Mutating a minibinder against a single-stranded DNA-binding protein

The target, a single-stranded DNA-binding protein from Peptostreptococcaceae (possibly one domain of it): MNNVCLVGRLTKDPEFKYIPKSGTPVATFTIAIDRDYVNKEGQKETDFIPVEVMGKSAEYCASYITKGRLVALKGEIRVDSYTDKKTEEKKDIYESSYKDGNVFRK

The starting design, a 67-residue minibinder: SRSVLEEMRDDYEELVRVLRANGIDSPADLRAARASYDAQVAEVERDGVEDADDYDYPLILILPDRQ

Here is the predicted structure of the unmutated complex.
Amino acid sequence: MNNVCLVGRLTKDPEFKYIPKSGTPVATFTIAIDRDYVNKEGQKETDFIPVEVMGKSAEYCASYITKGRLVALKGEIRVDSYTDKKTEEKKDIYESSYKDGNVFRK
Amino acid sequence: SRSVLEEMRDDYEELVRVLRANGIDSPADLRAARASYDAQVAEVERDGVEDADDYDYPLILILPDRQ
Repeated sequence: MNNVCLVGRLTKDPEFKYIPKSGTPVATFTIAIDRDYVNKEGQKETDFIPVEVMGKSAEYCASYITKGRLVALKGEIRVDSYTDKKTEEKKDIYESSYKDGNVFRK
Repeated sequence: SRSVLEEMRDDYEELVRVLRANGIDSPADLRAARASYDAQVAEVERDGVEDADDYDYPLILILPDRQ
């Protein structure tokens, strides 16, 4: 089971595109989520979580959601694998989905 | 097989529980969440969607602007 619920604010208007081969609509945006507490330096930390929405909901996102809107969404965590061969190092990134901040598609 | 609308309803109820657990539960918040849900349900009904397996509709609730 891979389900997550997120509540946060868009940092920018969504980007919208169609996948060239399939014509599938895709909307991407990032939400900012403030943590409930401050760190030892008295600073409030914010997580920035990229979101990818495909299909009909992508059209909804592009039409109605704008920078600064508070949204609640449900999806699944995905860790994207790039051909990032430069370092050859396996990124612990692939092992730690939360550290990647990649949230996802649905 | 489950319908898209059944999955959207389950998702709505779960998201509302999460919102309430995090103190985002003013009457305005809940009205906006419901209006957002109703609008998305109407979109799905207008499209005549049948099978959840063929239709990814992640529910996204739009809440009021607040600081």

The site spans target strands, which carry C5, V7 and the stretch from R69 to K74, and a target helix bearing K56, S57, Y60 and Y64. The binder lays its first helix across the strands, sets its second against the target helix, and pairs a short strand of its own with target L70 and A72. From here on, target residues are marked as such, and all others belong to the binder.

All structures and changes in binding described here come from computation, not from measurement. Each mutant is made from, and compared with, the current lead, which at first is the starting design.

1. Problem: What happens with N22Q, in the first helix, and I24L, in the loop after it? Solution: The pair is predicted to be beneficial, and this mutant becomes the current lead. N22 has no steady contact, whereas the longer Q22 reaches target V7. I24 only grazes that valine, while L24 settles against target L70. Covering more of these nonpolar strand residues may outweigh the loss of the salt bridge from D65 to target R69, though neither mutation can be credited alone.

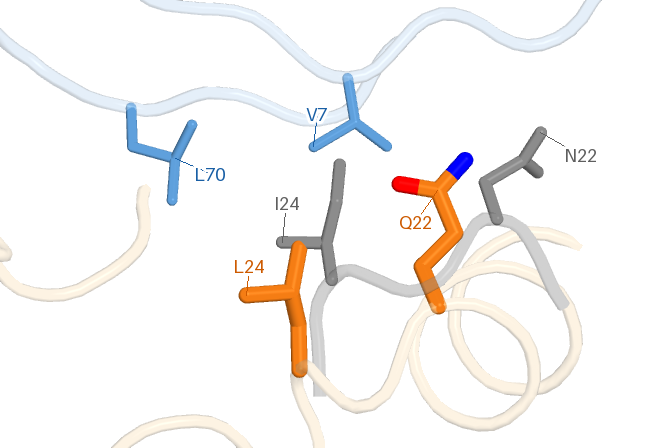
N22Q and I24L near target V7 and L70, with old side chains in gray, new ones in orange and target residues in blue. The close-ups each come from a single predicted structure, whose polar contacts are dashed; the text follows the consensus of the predictions, so the two can differ.

2. Problem: How does Q22R, at the same first-helix position, compare? Solution: The model finds it about as likely to bind, so Q22 stays. Arginine gives up the packing on target V7 and forms a salt bridge with target D36. The two interactions appear to be of similar worth.

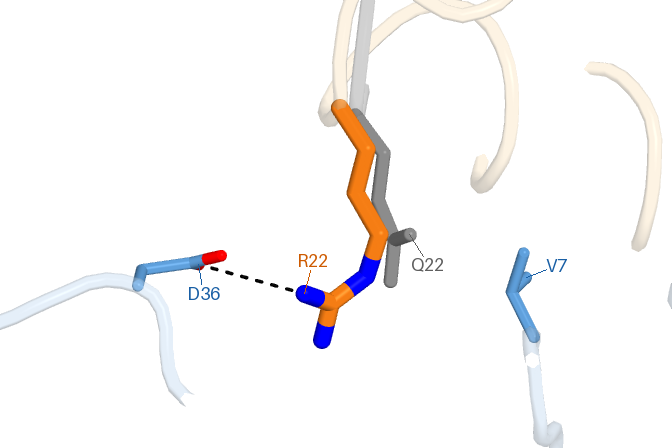
Q22R with target V7 and D36.

3. Problem: What comes of E43M in the second helix together with P58I in the loop before the strand? Solution: The mutant is expected to be a stronger binder, and both mutations are carried forward. E43 hardly meets target Y60, but M43 lies against that ring and target K56, a good setting for a flexible, nonpolar side chain. I58 keeps proline's backbone hydrogen bond and packing with target S57, and trades contact with target K91 for target V53, L73 and K74. Either new patch of packing could account for the gain.

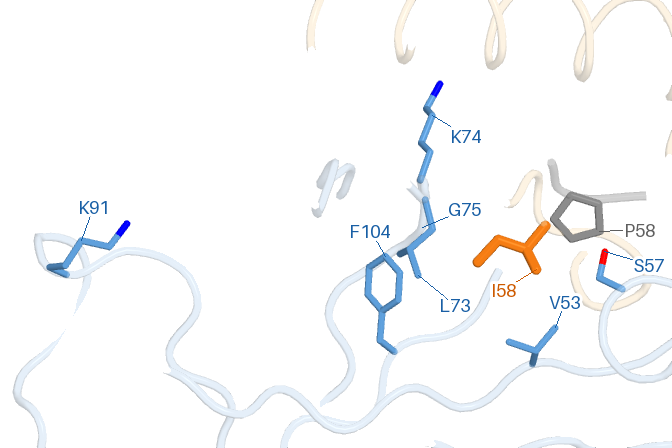
P58I among target V53, S57, L73, K74 and K91.

4. Problem: How do Y12F in the first helix and I58S in the loop fare? Solution: Together they are predicted to be neutral, and neither is kept. Position 12 makes no steady contact with either ring. S58 retains only the backbone hydrogen bond to target S57. The binder shifts, bringing I60 onto target V53, while D47 loses its salt bridge to target K56 and I62 leaves target R69. The bulk of I58 thus seems dispensable, perhaps because I60 partly covers for it.

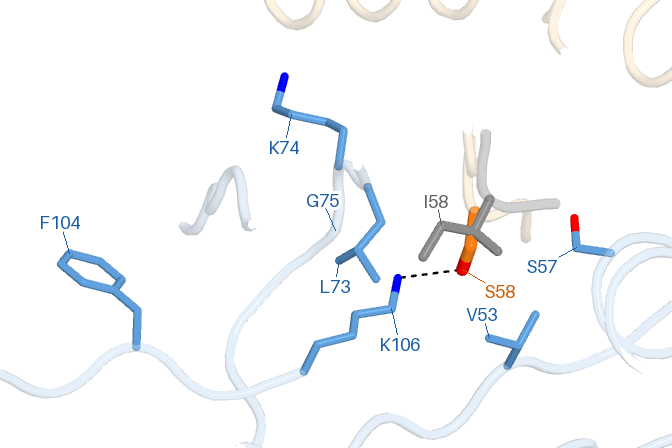
I58S with target V53, S57, L73 and K74.

5. Problem: What is the effect of D11N in the first helix with L63M in the strand? Solution: This mutant is far inferior by the score and is dropped. N11 still touches target K74, but a neutral hydrogen bond replaces the salt bridge. M63 preserves leucine's backbone pairing and packing with target L70, although the binder as a whole shifts. The missing charge is the likelier cause, but this pair cannot establish it.

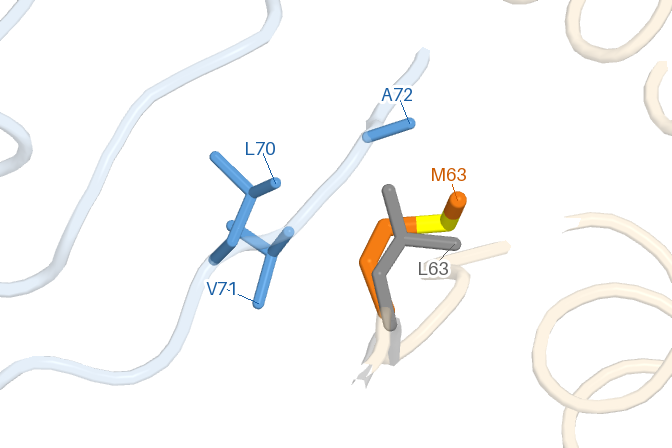
L63M beside target L70, V71 and A72.

6. Problem: What about L19D in the first helix and Q40Y in the second? Solution: The mutant is much less likely to bind, by the model, and is discarded. In the current lead, L19 rests on target A72 and Q40 on target Y60. The mutant cannot be placed reliably, so its contacts are unknown. Forcing a carboxylate against a nonpolar surface is a plausible cause, though the bulky tyrosine may contribute.

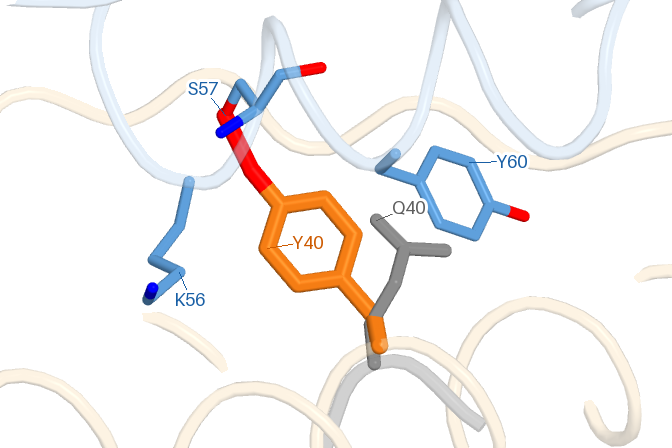
Q40Y near target K56, S57 and Y60.

7. Problem: How does the design respond to I62V, in the strand? Solution: No real change in binding is predicted, and I62 is retained. Isoleucine packs against target Y60, Y64, I65 and R69, whereas valine, one carbon shorter, only brushes the residues around it. The contacts do not explain this tolerance, though both branched side chains suit a strand.

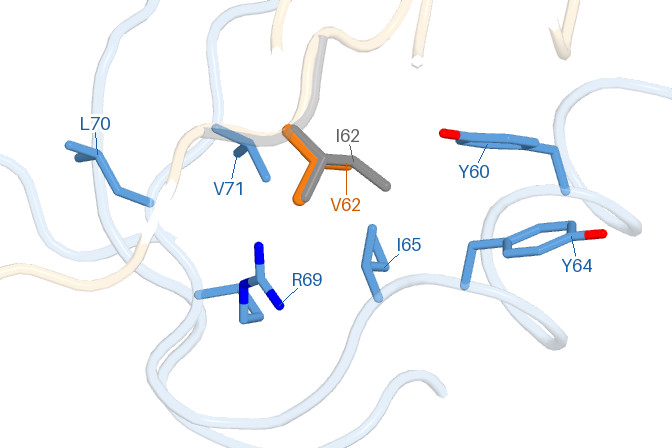
I62V with target Y60, Y64, I65 and R69.

8. Problem: What does D11L, in the first helix, do on its own? Solution: It is predicted to be strongly deleterious, so the current lead stands. Leucine packs on target K74 as aspartate does, but cannot form the salt bridge. Y57 gains contact with target K56, while L19, Q22 and D47 lose their packing on target A72, V7 and K56, respectively. This single mutation suggests that the charge pair helps seat the whole first helix.

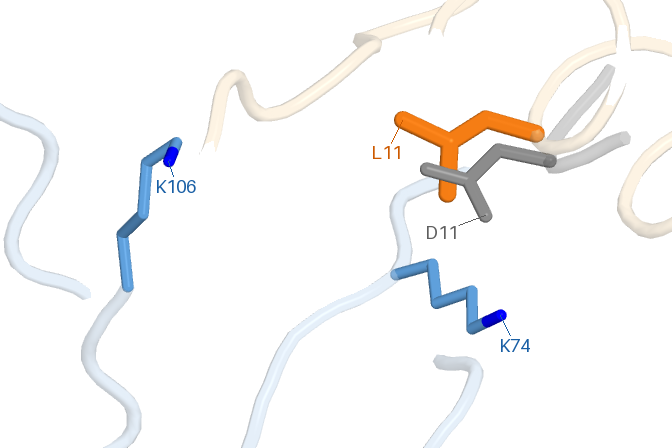
D11L with target K74 and K106.

9. Problem: What follows from M43R in the second helix and D65A in the tail? Solution: A weaker binder is expected, and the pair is set aside. R43 loses methionine's packing on target K56 and Y60, and puts a positive charge near that lysine, which D47 no longer engages. A65 cannot make the salt bridge to target R69 that D65 shows here, and R66 ends up near the like charge of target R9. L19 gains target V7, but L15 leaves target K74. Poorer charge matching at either site may be responsible.

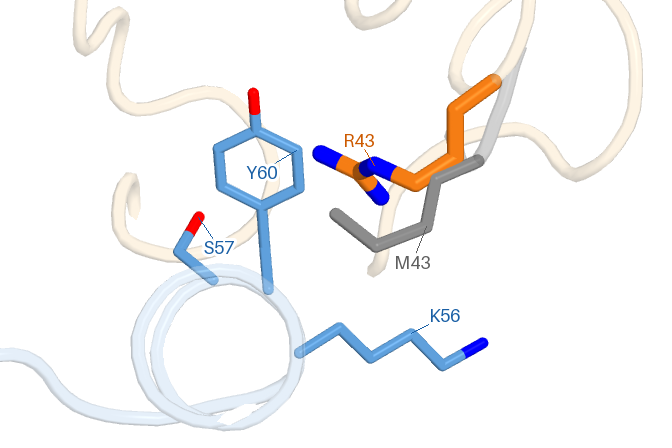
M43R near target K56, S57 and Y60.

10. Problem: How does the binder fare with L15Y in the first helix and Q67F at the C-terminus? Solution: By the score the result is far inferior, and neither mutation is kept. L15 fits among target C5, A72, L73 and K74. Tyrosine adds a hydrogen bond to the backbone of target K74 but loses target A72. The binder shifts, and E14, L19 and Q22 come away from target C5, A72 and V7, so the ring may be too large. F67 also forfeits a backbone hydrogen bond to target R9, which D65 now meets in a salt bridge.

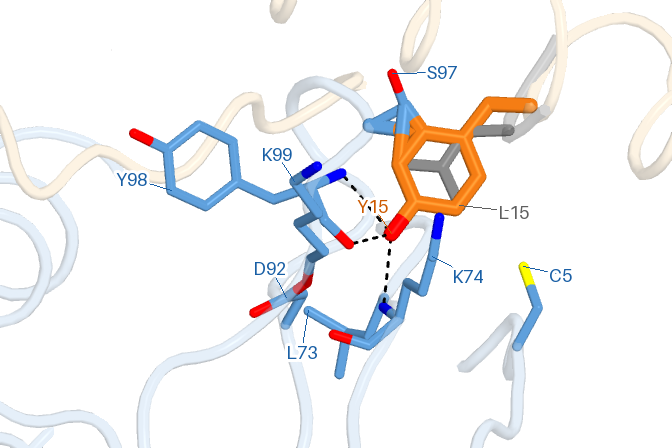
L15Y with target C5, L73 and K74.

11. Problem: What results from E14D in the first helix plus D56F in the loop before the strand? Solution: The predicted effect is neutral, leaving the current lead unchanged. D14 keeps the salt bridge to target K74 but no longer packs on it or on target C5. F56 lies against target M54, which aspartate scarcely reaches. Either both mutations matter little, or a gain offsets a loss.

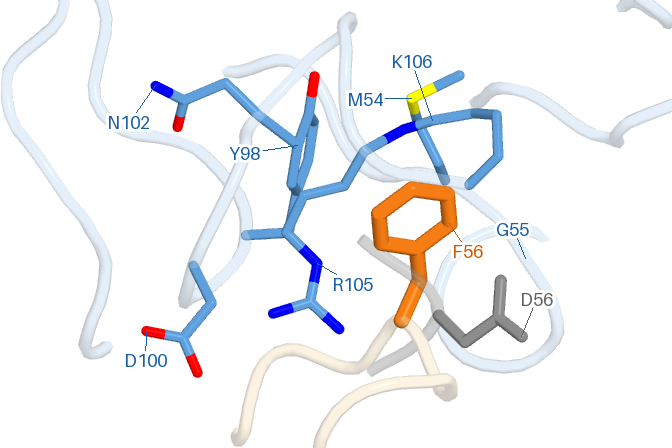
D56F near target M54, R105 and K106.

12. Problem: What if D11L is combined with L61M in the strand? Solution: The model rates this mutant far less likely to bind, and it is dropped. L11 again lacks the salt bridge to target K74, and L19, Q22 and L24 all lose their packing, though D65 gains a salt bridge to target R9. M61 keeps the backbone hydrogen bond with target A72. Since D11L alone is predicted to be very damaging, the methionine need not be at fault.

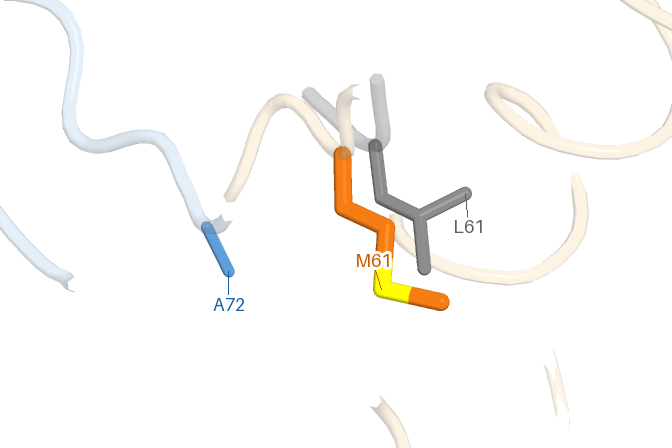
L61M beside target A72.

13. Problem: What is the outcome of L61P in the strand with D65S in the tail? Solution: The pair is predicted to be severely deleterious and is not adopted. No dependable binding arrangement emerges. In the current lead, L61 pairs backbone to backbone with target A72, and D65 forms a salt bridge with target R69. Proline has no amide hydrogen and distorts strands, making it the main suspect, although serine also removes a charge.

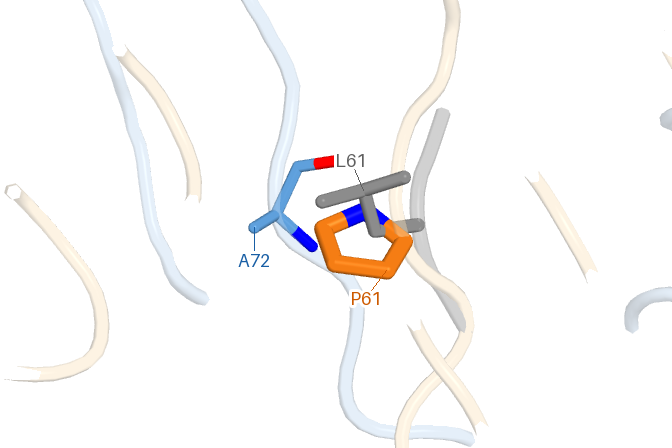
L61P beside target A72.

14. Problem: Does Y57E, in the loop before the strand, change anything? Solution: The mutant is expected to be a weaker binder, so Y57 stays. Tyrosine touches target S57 and K106 only lightly, glutamate makes no steady contact, and I62 loses target R69. These small differences do not readily explain the result. Another negative charge in an already acidic loop might unsettle its shape.

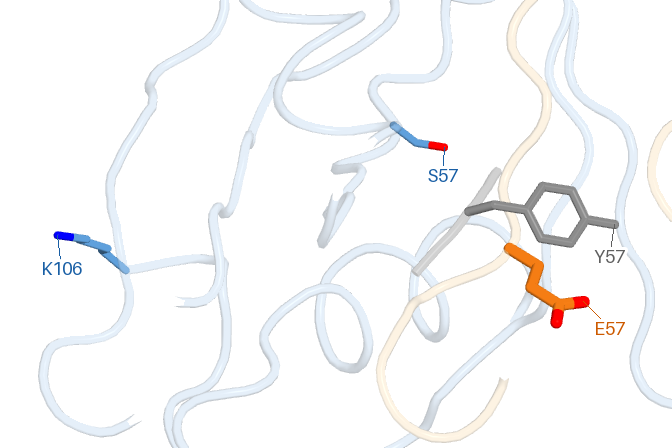
Y57E near target S57 and K106.

15. Problem: How do D47Q in the second helix and L63D in the strand perform? Solution: The mutant is expected to bind far more weakly and is discarded. Q47 makes a hydrogen bond to target K56 in place of a salt bridge and packing. D63 loses both backbone pairing and packing with target L70. The binder shifts, and L19, Q22 and I58 leave target A72, V7 and V53. Aspartate suits neither a strand nor a leucine neighbor, so it probably does most of the harm, especially as mutant 4 loses the D47 bridge without penalty.

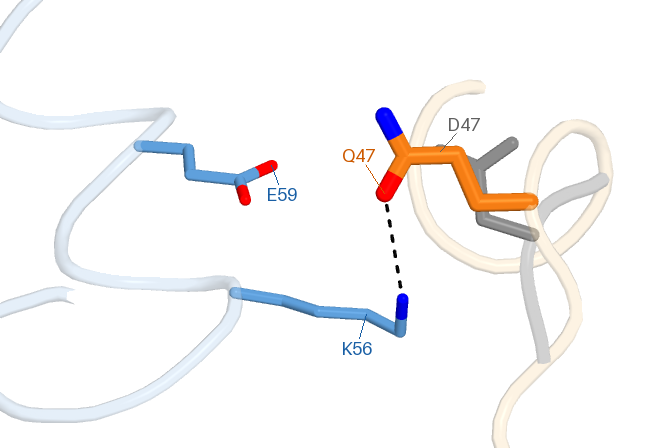
D47Q with target K56 and E59.

16. Problem: What does A39E, in the second helix, do? Solution: It is superior by the score and becomes the current lead. Alanine barely reaches target Y60, while glutamate packs on both target Y60 and Y64. The benefit seems to come from a longer side chain lying along the rings, since E39 forms no salt bridge. D56 also gains packing and a salt bridge with target R105, which may help, while D47 loses its bridge to target K56 and I62 leaves target R69.

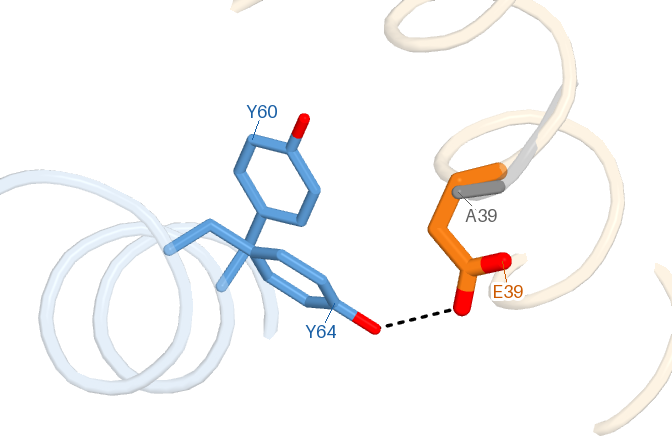
A39E with target Y60 and Y64.

17. Problem: What comes of L19Q in the first helix with M43R in the second? Solution: The model makes this mutant much less likely to bind, and the current lead is kept. Q19 loses leucine's contact with target A72, and R43 packs on target Y60 but not K56. D47 and Y55 pick up contacts with that lysine, while D56 loses target R105. Both mutations replace a nonpolar side chain with a polar one, echoing mutants 6 and 9, but their shares cannot be separated.

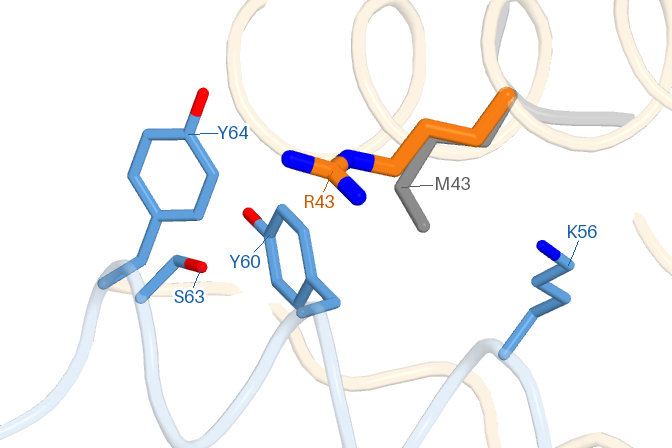
M43R near target K56, Y60 and Y64.

18. Problem: How do D11K and V18M, both in the first helix, turn out? Solution: They are predicted to be deleterious and are not carried forward. K11 still packs on target K74, but the salt bridges to target K74 and K106 are gone. M18 extends from target C5 to V7. Nearby, L24 moves from target L70 to V7 and L19 leaves target A72, while D47 regains its bridge to target K56. The drop is smaller than with D11L despite the charge reversal, so the extra packing by M18 may partly compensate.

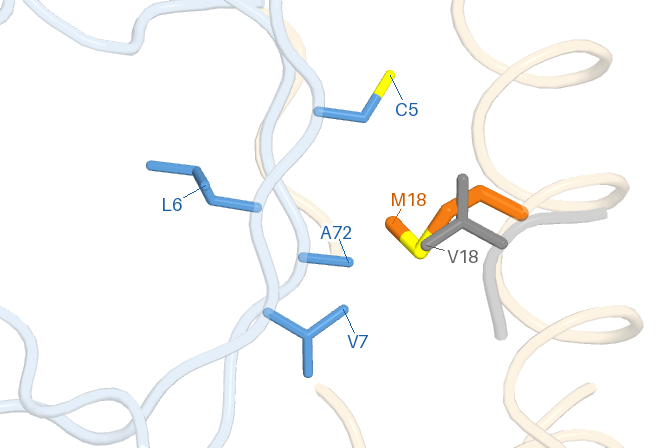
V18M with target C5, V7 and A72.

The best design overall is mutant 16, which carries N22Q, I24L, A39E, E43M and P58I. It has a confidently modelled interface and is expected to be a much stronger binder than the starting design.

Its sequence: SRSVLEEMRDDYEELVRVLRAQGLDSPADLRAARASYDEQVAMVERDGVEDADDYDYILILILPDRQ

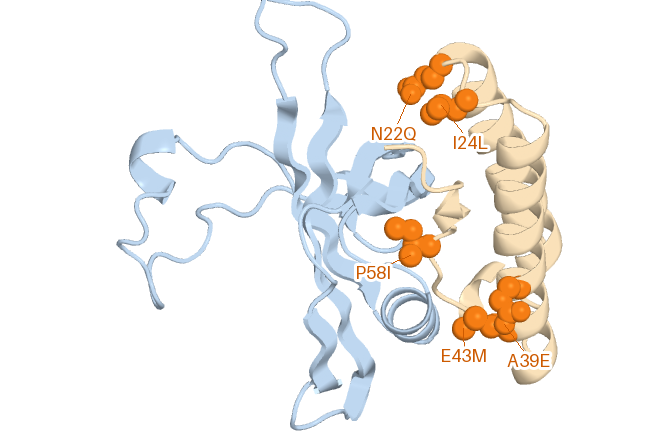
The whole final complex, with the target in pale blue, the binder in pale orange and the side chains that differ from the start as orange spheres.

For this target, the predictions favor a binder that extends the target's sheet and packs on both sides of it. The backbone from L59 to L63 pairs with target K74, A72 and L70. That stretch appears to need strand-friendly, nonpolar residues, with isoleucine or valine at 62. Proline at 61 and aspartate at 63 are best avoided, though each was tried only alongside another mutation.

On the first helix, the clearest preference is for a negative charge at 11, facing target K74 and K106. Every mutant without it is predicted to bind more weakly. E7 and E14 add salt bridges to these lysines. Next to them, L15, V18, L19 and L24 cover target C5, A72 and L70 with medium-sized aliphatic side chains, and mutants with tyrosine at 15 or a polar residue at 19 fare poorly in the model. Position 22 accepts glutamine or arginine.

On the second helix, the predictions favor side chains long enough to lie along target Y60 and Y64, as E39 does, with methionine rather than arginine at 43, beside target K56. In the loop, tyrosine is preferred to glutamate at 57, whereas 56 and 58 seem more forgiving.